User: The target is the FAS1-like dehydratase domain-containing protein from Dermabacter.

Target sequence: MASPHPDFAGRVYESGPSVRVSETKIREFAAATGNTHAFTTSEEAAREAGYSAIVAPPTFLVTLAQAEEARYINDPEAGIDFSRVVHSEESFELERAIVAGDELIPTLTVEAVKQVGPHAMVTTRVDFMDHAKAHVASVRSSLVVRGEEG

Starting minibinder: GVKVLKKLLKKPVDGDIEVEVKAKSDTELRARVSSKKGVLSGTVTIKSPLSLTVNFDLNEEVLKLSPEEEKKLYDKMLAAIAAMIIVEDDNN

Co-folded model of the target and the binder:
């Protein structure tokens, strides 16, 4: 029976390619929940406050991180059974506000693969750098992968 | 650095998400968040300058969700949390 392979702990995938923070996707993310914050929904308000464009809410970064996490999740040697996955933790660390048009270079790291009773827990981290090599943000995700005993 | 104006608005976005603030200071906020009709709930911890962590409760009802159902609730929860927080740089 497939289970998350412990040798993936510590694995670092090749960085990139760069991703661009999409204004349209920010606006769609905001609209889905009725988010009316001026910096997220009004370019004028954001620019008056000194930003070059609308500001992404911090949890918006999950959409960029999930694209990178797929490299691990879909790796046939990783042993991840999608039908058994649930999210247990999501964390976001930002060094600065992120705005539409930012170009970010992601790096995916598999931080941990642990057995927890009948289940496994896997933790990934996506670090986002700008093209000046400055760290901009990190998104960490922990998934529980149910084992057969449940 | 980033200074986050942590303004937790107790308003359910689209009426589906409830929020209960448990602790609040100048540098940290902790709240319970839950879907009104779903099974997904968790704890949000926000710290200055900016660290936001959501710890989801795991229980039998959550473990029975299909991947599609879990992702839908998960995405909705994260978007609702984002609506409660204003992010500003130190200079704003």

Advisor: Every structure and binding outcome here is a computer prediction, not a measurement.

User: I only have budget for variants that improve binding. Does aspartate 14 to threonine in the binder qualify?

Advisor: It doesn't; predicted binding is flat. Asp14, in a loop, rests against target Thr33, while threonine finds no lasting partner. That contact seems dispensable, and the starting design remains the incumbent.

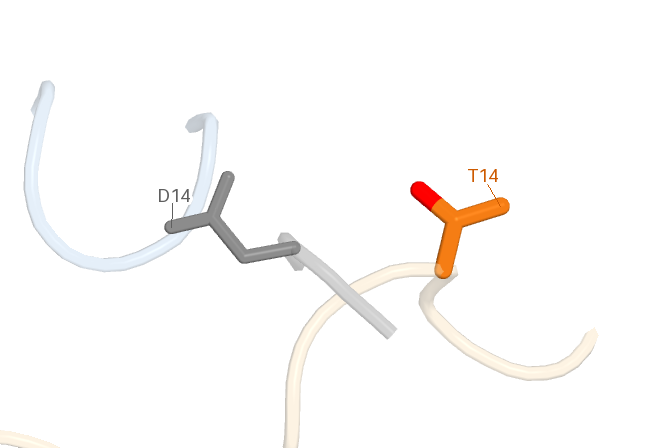
Aspartate 14 to threonine is overlaid with the old side chain gray and the new orange; target residues, blue in these close-ups, are too distant to draw. Here and below, any dashes link polar atoms that lie close in one sampled model; some don't hold up in repeat predictions, and the text doesn't count them.

User: Would asparagine 92 to glutamine cost the binder grip?

Advisor: No, its modelled grip stays about the same. Neither amide engages the target steadily from this loop position, so the extra length probably has nothing to reach.

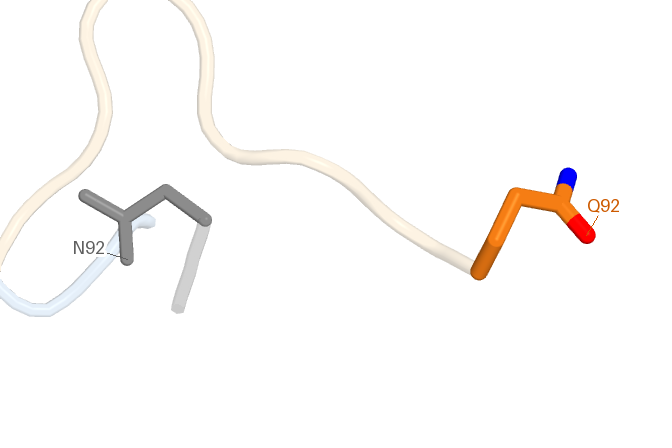
Asparagine 92 to glutamine is overlaid, with no target residue near enough to draw.

User: Does a candidate with leucine 52 to asparagine and alanine 80 to glycine retain less affinity than the incumbent?

Advisor: No, it is predicted to hold more, and becomes the incumbent. Binder position 52 lies in a strand paired with a target strand. Asparagine keeps the backbone hydrogen bond to target Phe92 but gives up leucine's packing against that residue and Thr59. Helical position 80 only grazes target Thr33 either way. Binder Leu78 now reaches target Phe92, perhaps using the vacated room, though neither substitution can be credited alone.

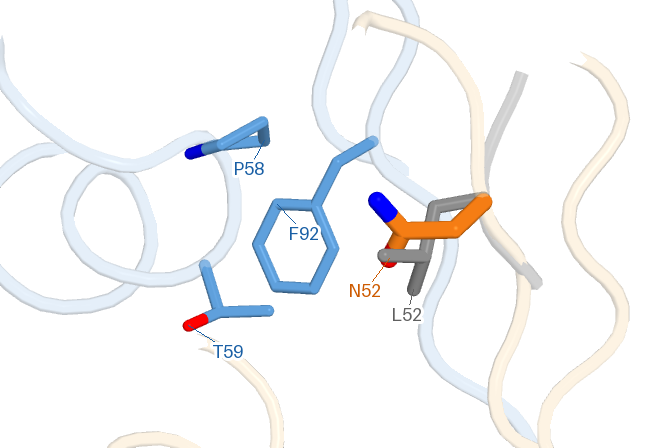
Leucine 52 to asparagine is shown with target Pro58, Thr59 and Phe92.

User: Does leucine 63 to methionine make a weaker or stronger partner?

Advisor: Apparently neither, by prediction. From the binder's first helix, methionine keeps leucine's contact and backbone hydrogen bond with target Arg146 and also reaches Val86 and His119. The wider reach brings no clear gain, so leucine stays.

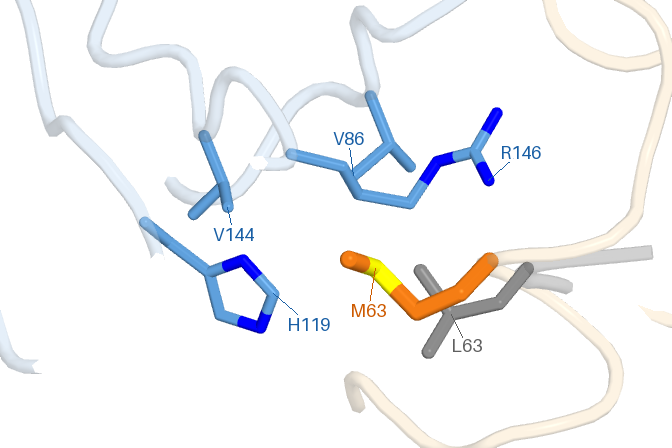
Leucine 63 to methionine is shown with target Val86, His119, Val144 and Arg146.

User: How does glutamate 70 to glutamine with alanine 83 to serine stack up against the incumbent?

Advisor: Far behind it in the predictions. Both sit in the binder's second helix. Glu70 hydrogen-bonds to the backbone and side chain of target His87, whereas glutamine merely brushes Val85. Ser83 keeps alanine's contact with target Asn35 and adds a backbone hydrogen bond to His37. Losing the carboxylate, a strong hydrogen-bond acceptor, is the likelier cause, but the pair isn't separated.

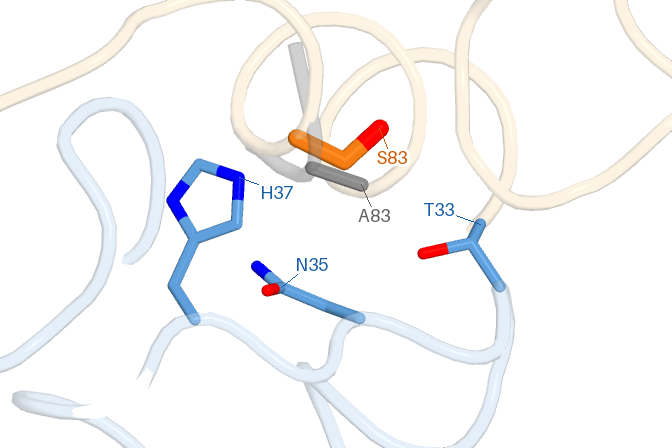
Alanine 83 to serine is shown with target Thr33, Asn35 and His37.

User: Does leucine 78 to aspartate with alanine 83 to valine earn a place in my budget?

Advisor: It doesn't; predicted binding drops sharply, and no reliable bound arrangement emerges. In the incumbent, Leu78 nestles against target Thr59, Val62 and Phe92, and Ala83 against Asn35. Burying a charge on that largely nonpolar patch would be costly, and branched valine suits a helix less than alanine does. Either could contribute.

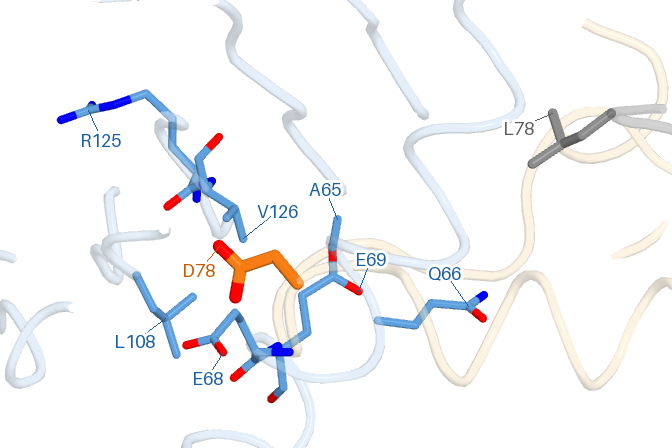
Leucine 78 to aspartate is laid onto the earlier pose, with target Ala65, Gln66, Glu68, Glu69, Leu108, Arg125 and Val126.

User: With leucine 50 to isoleucine and alanine 82 to leucine, would the binder lose grip?

Advisor: Yes, its expected grip loosens greatly, leaving its placement uncertain. The binder's loop residue Leu50 lies against target Leu94 and Arg96, with a backbone hydrogen bond to Leu94. Its helical Ala82 meets target Pro57. Leucine may be too large there, though isoleucine's different branching could also disturb the loop.

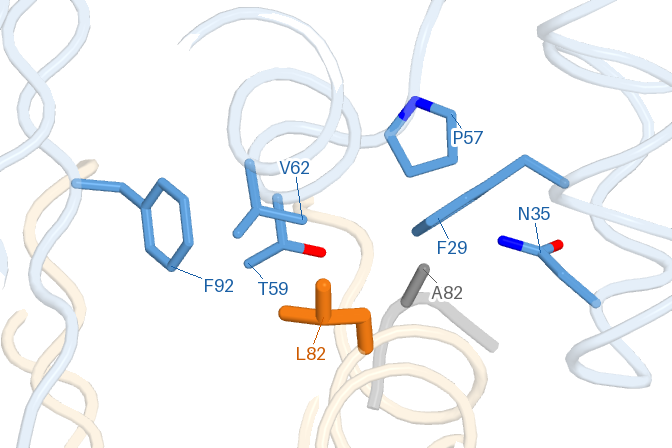
Alanine 82 to leucine is shown with target Phe29, Asn35, Pro57, Thr59, Val62 and Phe92.

User: Does lysine 71 to arginine with isoleucine 81 to valine retain less affinity than the incumbent?

Advisor: Yes, it is computed to retain less. In the second helix, arginine preserves the hydrogen bond to target Gln66, and valine still touches target Thr59. Binder Leu78 loses its packing against Thr59, which hints at a shifted helix, but the substituted residues' own contacts don't explain the decline.

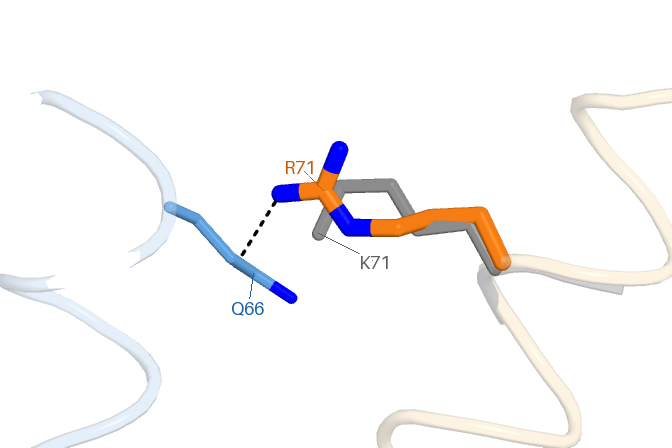
Lysine 71 to arginine is shown with target Gln66.

User: Is the phenylalanine 56 to lysine candidate a weaker or stronger partner?

Advisor: Much weaker, it appears, as the prediction yields no trustworthy complex. Phe56, in the binder's pairing strand, lies along target His87, Ser88 and Glu89 and shares a backbone hydrogen bond with Ser88. A flexible, charged lysine probably cannot replace the ring's packing, even with target glutamates nearby.

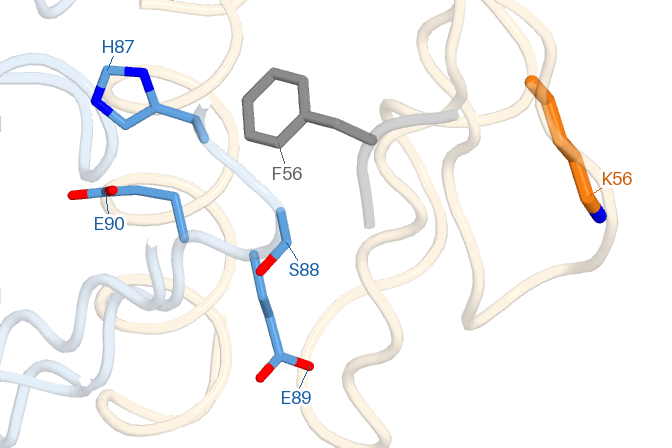
Phenylalanine 56 to lysine is laid onto the earlier pose, with target His87, Ser88, Glu89 and Glu90.

User: How do lysine 71 to phenylalanine, tyrosine 74 to phenylalanine and aspartate 75 to histidine together compare with the incumbent?

Advisor: Ahead of it in predicted binding, making this the new incumbent. All lie in the second helix. Phe71 trades lysine's hydrogen bond to target Gln66 for packing against Gln66, Phe82, Val85 and His87. His75 supplies a hydrogen bond to Gln66, which aspartate hardly reached. Phe74 loses the hydroxyl's bond to target Glu90 but lies against it, Val62 and His87. Broader ring packing with Gln66 still satisfied plausibly explains the gain, which belongs to the set as a whole.

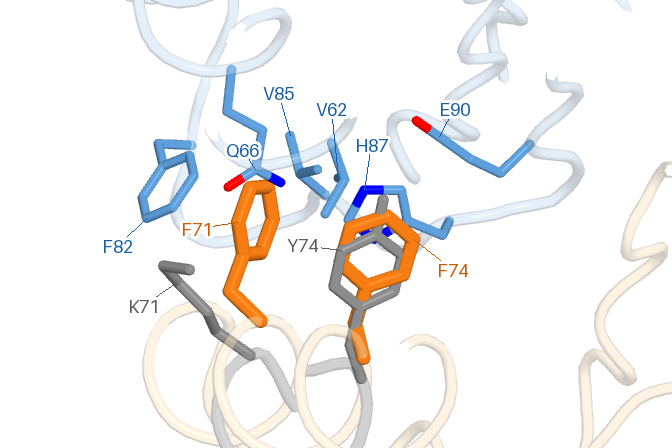
Tyrosine 74 to phenylalanine and lysine 71 to phenylalanine are shown with target Val62, Gln66, Phe82, Val85, His87 and Glu90.

User: Does asparagine 52 to leucine qualify for my budget?

Advisor: It doesn't; predicted binding goes down. Leucine regains its packing against target Thr59 and Phe92 and keeps the backbone bond, while binder Lys11 loses touch with target Thr33 and Gly34. This isolated reversal favors asparagine in the incumbent, although the local contacts don't show why.

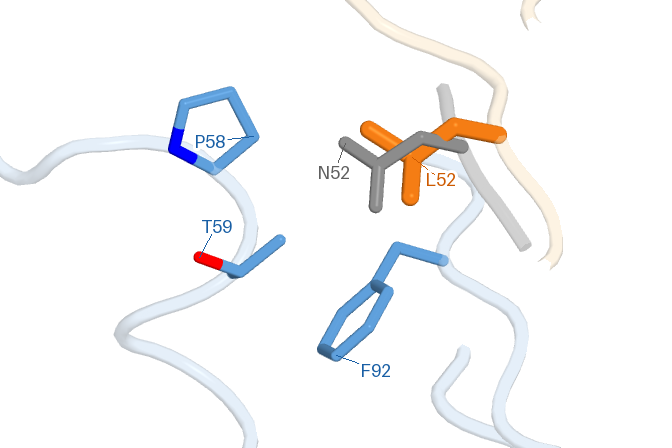
Asparagine 52 to leucine is shown with target Pro58, Thr59 and Phe92.

User: Would leucine 63 to tryptophan loosen the grip?

Advisor: No, the modelled grip is about unchanged. Leucine touches target Arg146, and tryptophan extends to Val86 and Val144 as well, while binder Phe71 slips off target Val85. As with methionine, extra bulk seems tolerated without reward, so the incumbent stands.

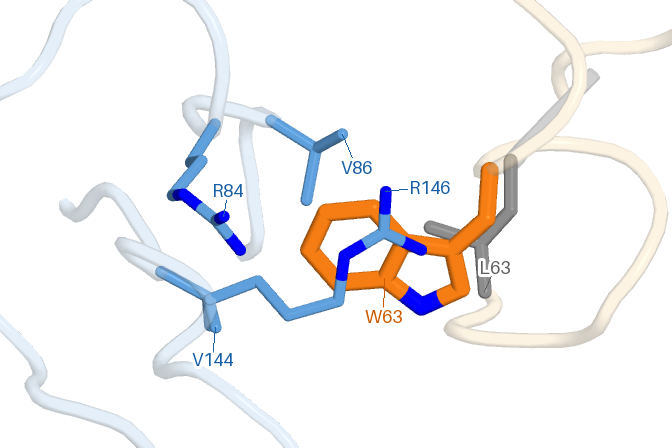
Leucine 63 to tryptophan is shown with target Arg84, Val86, Val144 and Arg146.

User: Does the leucine 78 to methionine candidate retain less affinity?

Advisor: No, it is predicted to retain about the same. Methionine keeps leucine's contacts with target Thr59, Val62 and Phe92, including the backbone hydrogen bond to Thr59, and adds Phe29. Either hydrophobic side chain seems to serve this patch, and leucine stays.

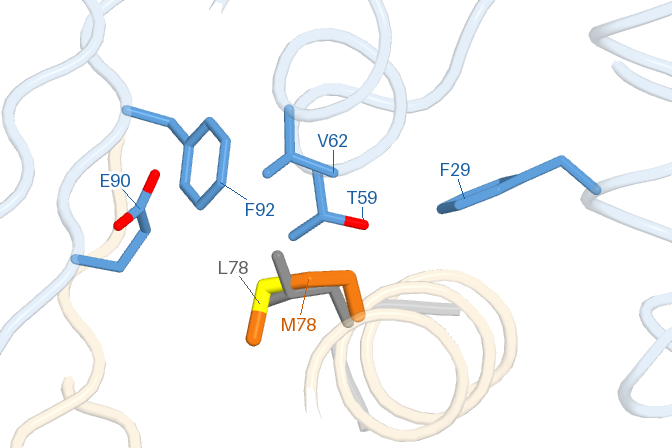
Leucine 78 to methionine is shown with target Phe29, Thr59, Val62, Glu90 and Phe92.

User: Do asparagine 52 to leucine, leucine 63 to tryptophan and leucine 78 to methionine together make a weaker or stronger partner?

Advisor: Apparently neither, in the computed comparison. Leu52 adds packing against target Pro58, Thr59 and Phe92, Trp63 adds Val86 and Val144, and Met78 adds Phe29. The cost of Leu52 alone doesn't show here, so it may depend on the surrounding residues. The incumbent is kept.

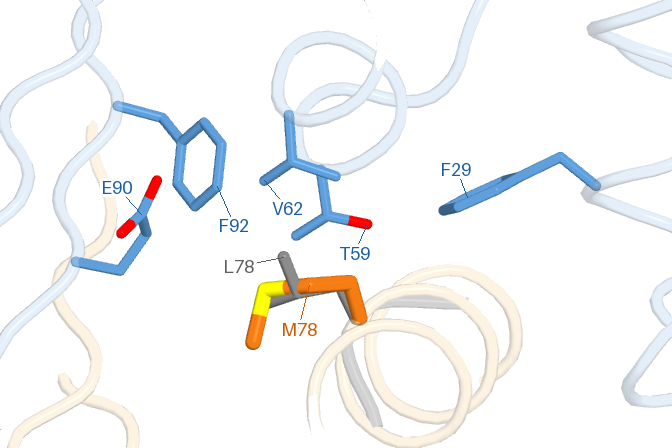
Leucine 78 to methionine is shown in the combined candidate with target Phe29, Thr59, Val62, Glu90 and Phe92.

User: Where does valine 54 to threonine stand against the incumbent?

Advisor: Far behind it, as predicted binding goes. Both residues make the backbone hydrogen bond to target Glu90 from the middle of the pairing strand, so that contact doesn't explain it. Elsewhere, binder Ala79 loses its backbone bond to target Thr33. Threonine matches valine's shape but swaps a methyl for a hydroxyl, which may be poorly satisfied in a sheltered spot.

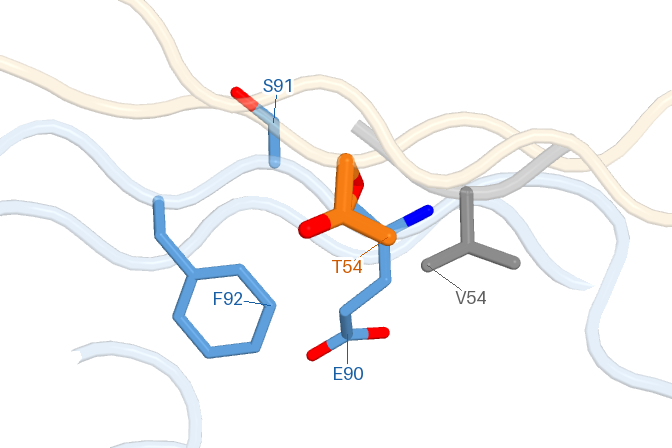
Valine 54 to threonine is shown with target Glu90, Ser91 and Phe92.

User: Does leucine 63 to tryptophan with lysine 76 to tyrosine merit my budget?

Advisor: It doesn't; expected binding is flat. Trp63 spreads beyond target Arg146 to Arg84, Val86 and Val144. In the second helix, Tyr76 settles against target Ala32, which lysine only skimmed. Binder Phe71 again loses target Val85, so the gains may be offset.

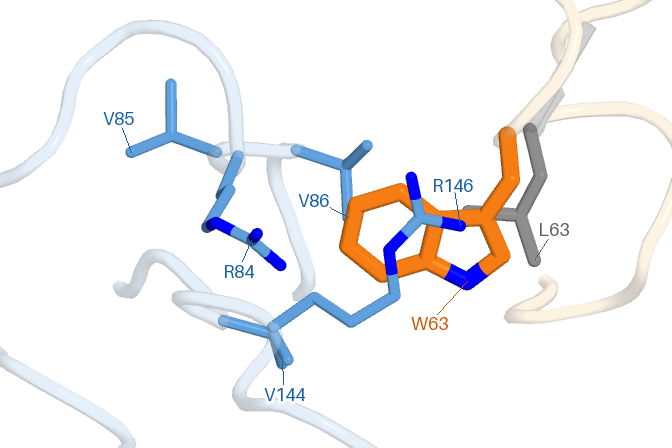
Leucine 63 to tryptophan is shown with target Arg84, Val85, Val86, Val144 and Arg146.

User: Would valine 62 to threonine with glutamate 68 to valine lose grip?

Advisor: No, the predicted grip holds about steady. In the binder's first helix, Thr62 only grazes target Val86, where valine sat snugly. In the second, Val68 loses glutamate's faint touch on target Phe82. Both positions look peripheral, and neither substitution is kept.

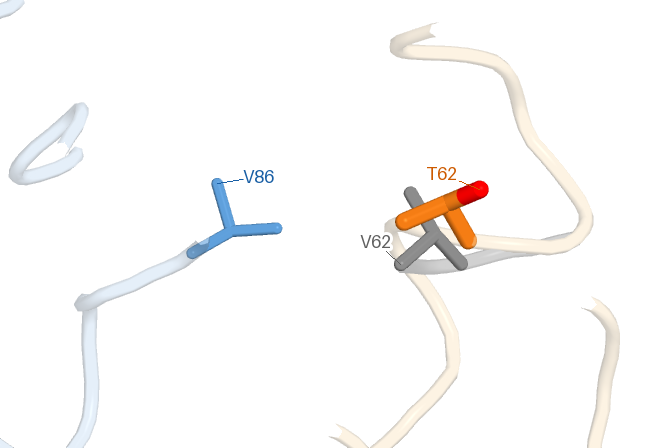
Valine 62 to threonine is shown with target Val86.

User: Does the isoleucine 85 to glycine candidate retain less affinity than the incumbent?

Advisor: No, it is predicted to hold more, and takes over. Ile85, in the loop after the second helix, has no steady target partner, and glycine just brushes target His37. Binder Ile86 and Val87 even lose contacts, so packing doesn't explain the gain. Glycine may let the loop turn more comfortably.

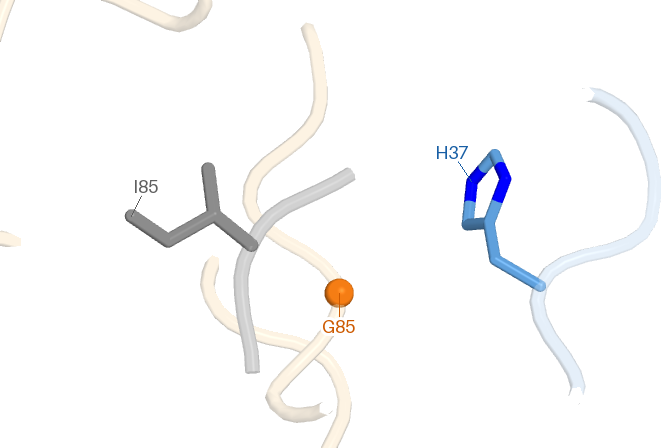
Isoleucine 85 to glycine is shown with target His37.

User: Which design is best overall, and what does this target want?

Advisor: The last candidate is best, with a confidently modelled interface and predicted binding far above the start. It carries the binder substitutions to Asn52, Phe71, Phe74, His75, Gly80 and Gly85.

Final sequence: GVKVLKKLLKKPVDGDIEVEVKAKSDTELRARVSSKKGVLSGTVTIKSPLSNTVNFDLNEEVLKLSPEEEFKLFHKMLAGIAAMGIVEDDNN

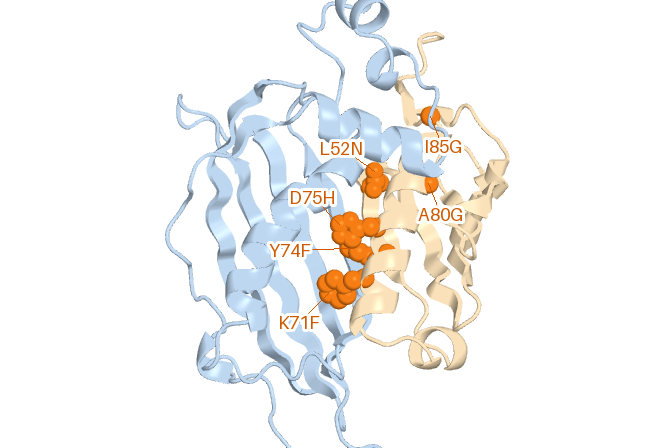
The final complex shows the target in pale blue, the binder in pale orange and side chains changed from the start as orange spheres.

The predictions favor a binder strand whose backbone pairs with target Ser88, Glu90, Phe92 and Leu94. Along it, they favor phenylalanine at binder position 56, nonpolar valine at 54 and, depending on context, asparagine at 52.

Beside that strand, they favor a helix offering Glu70 to target His87, the rings of Phe71, Phe74 and His75 around target Val62, Gln66 and His87, and leucine or methionine at 78 against target Thr59, Val62 and Phe92. Glycine suits the following loop at 85.

They disfavor lysine at binder position 56 and threonine at 54. Neutralizing 70, charging 78 and enlarging 82 or 83 also look risky, though each was seen only alongside another substitution. Extra bulk at 63 adds contacts without improving predicted binding.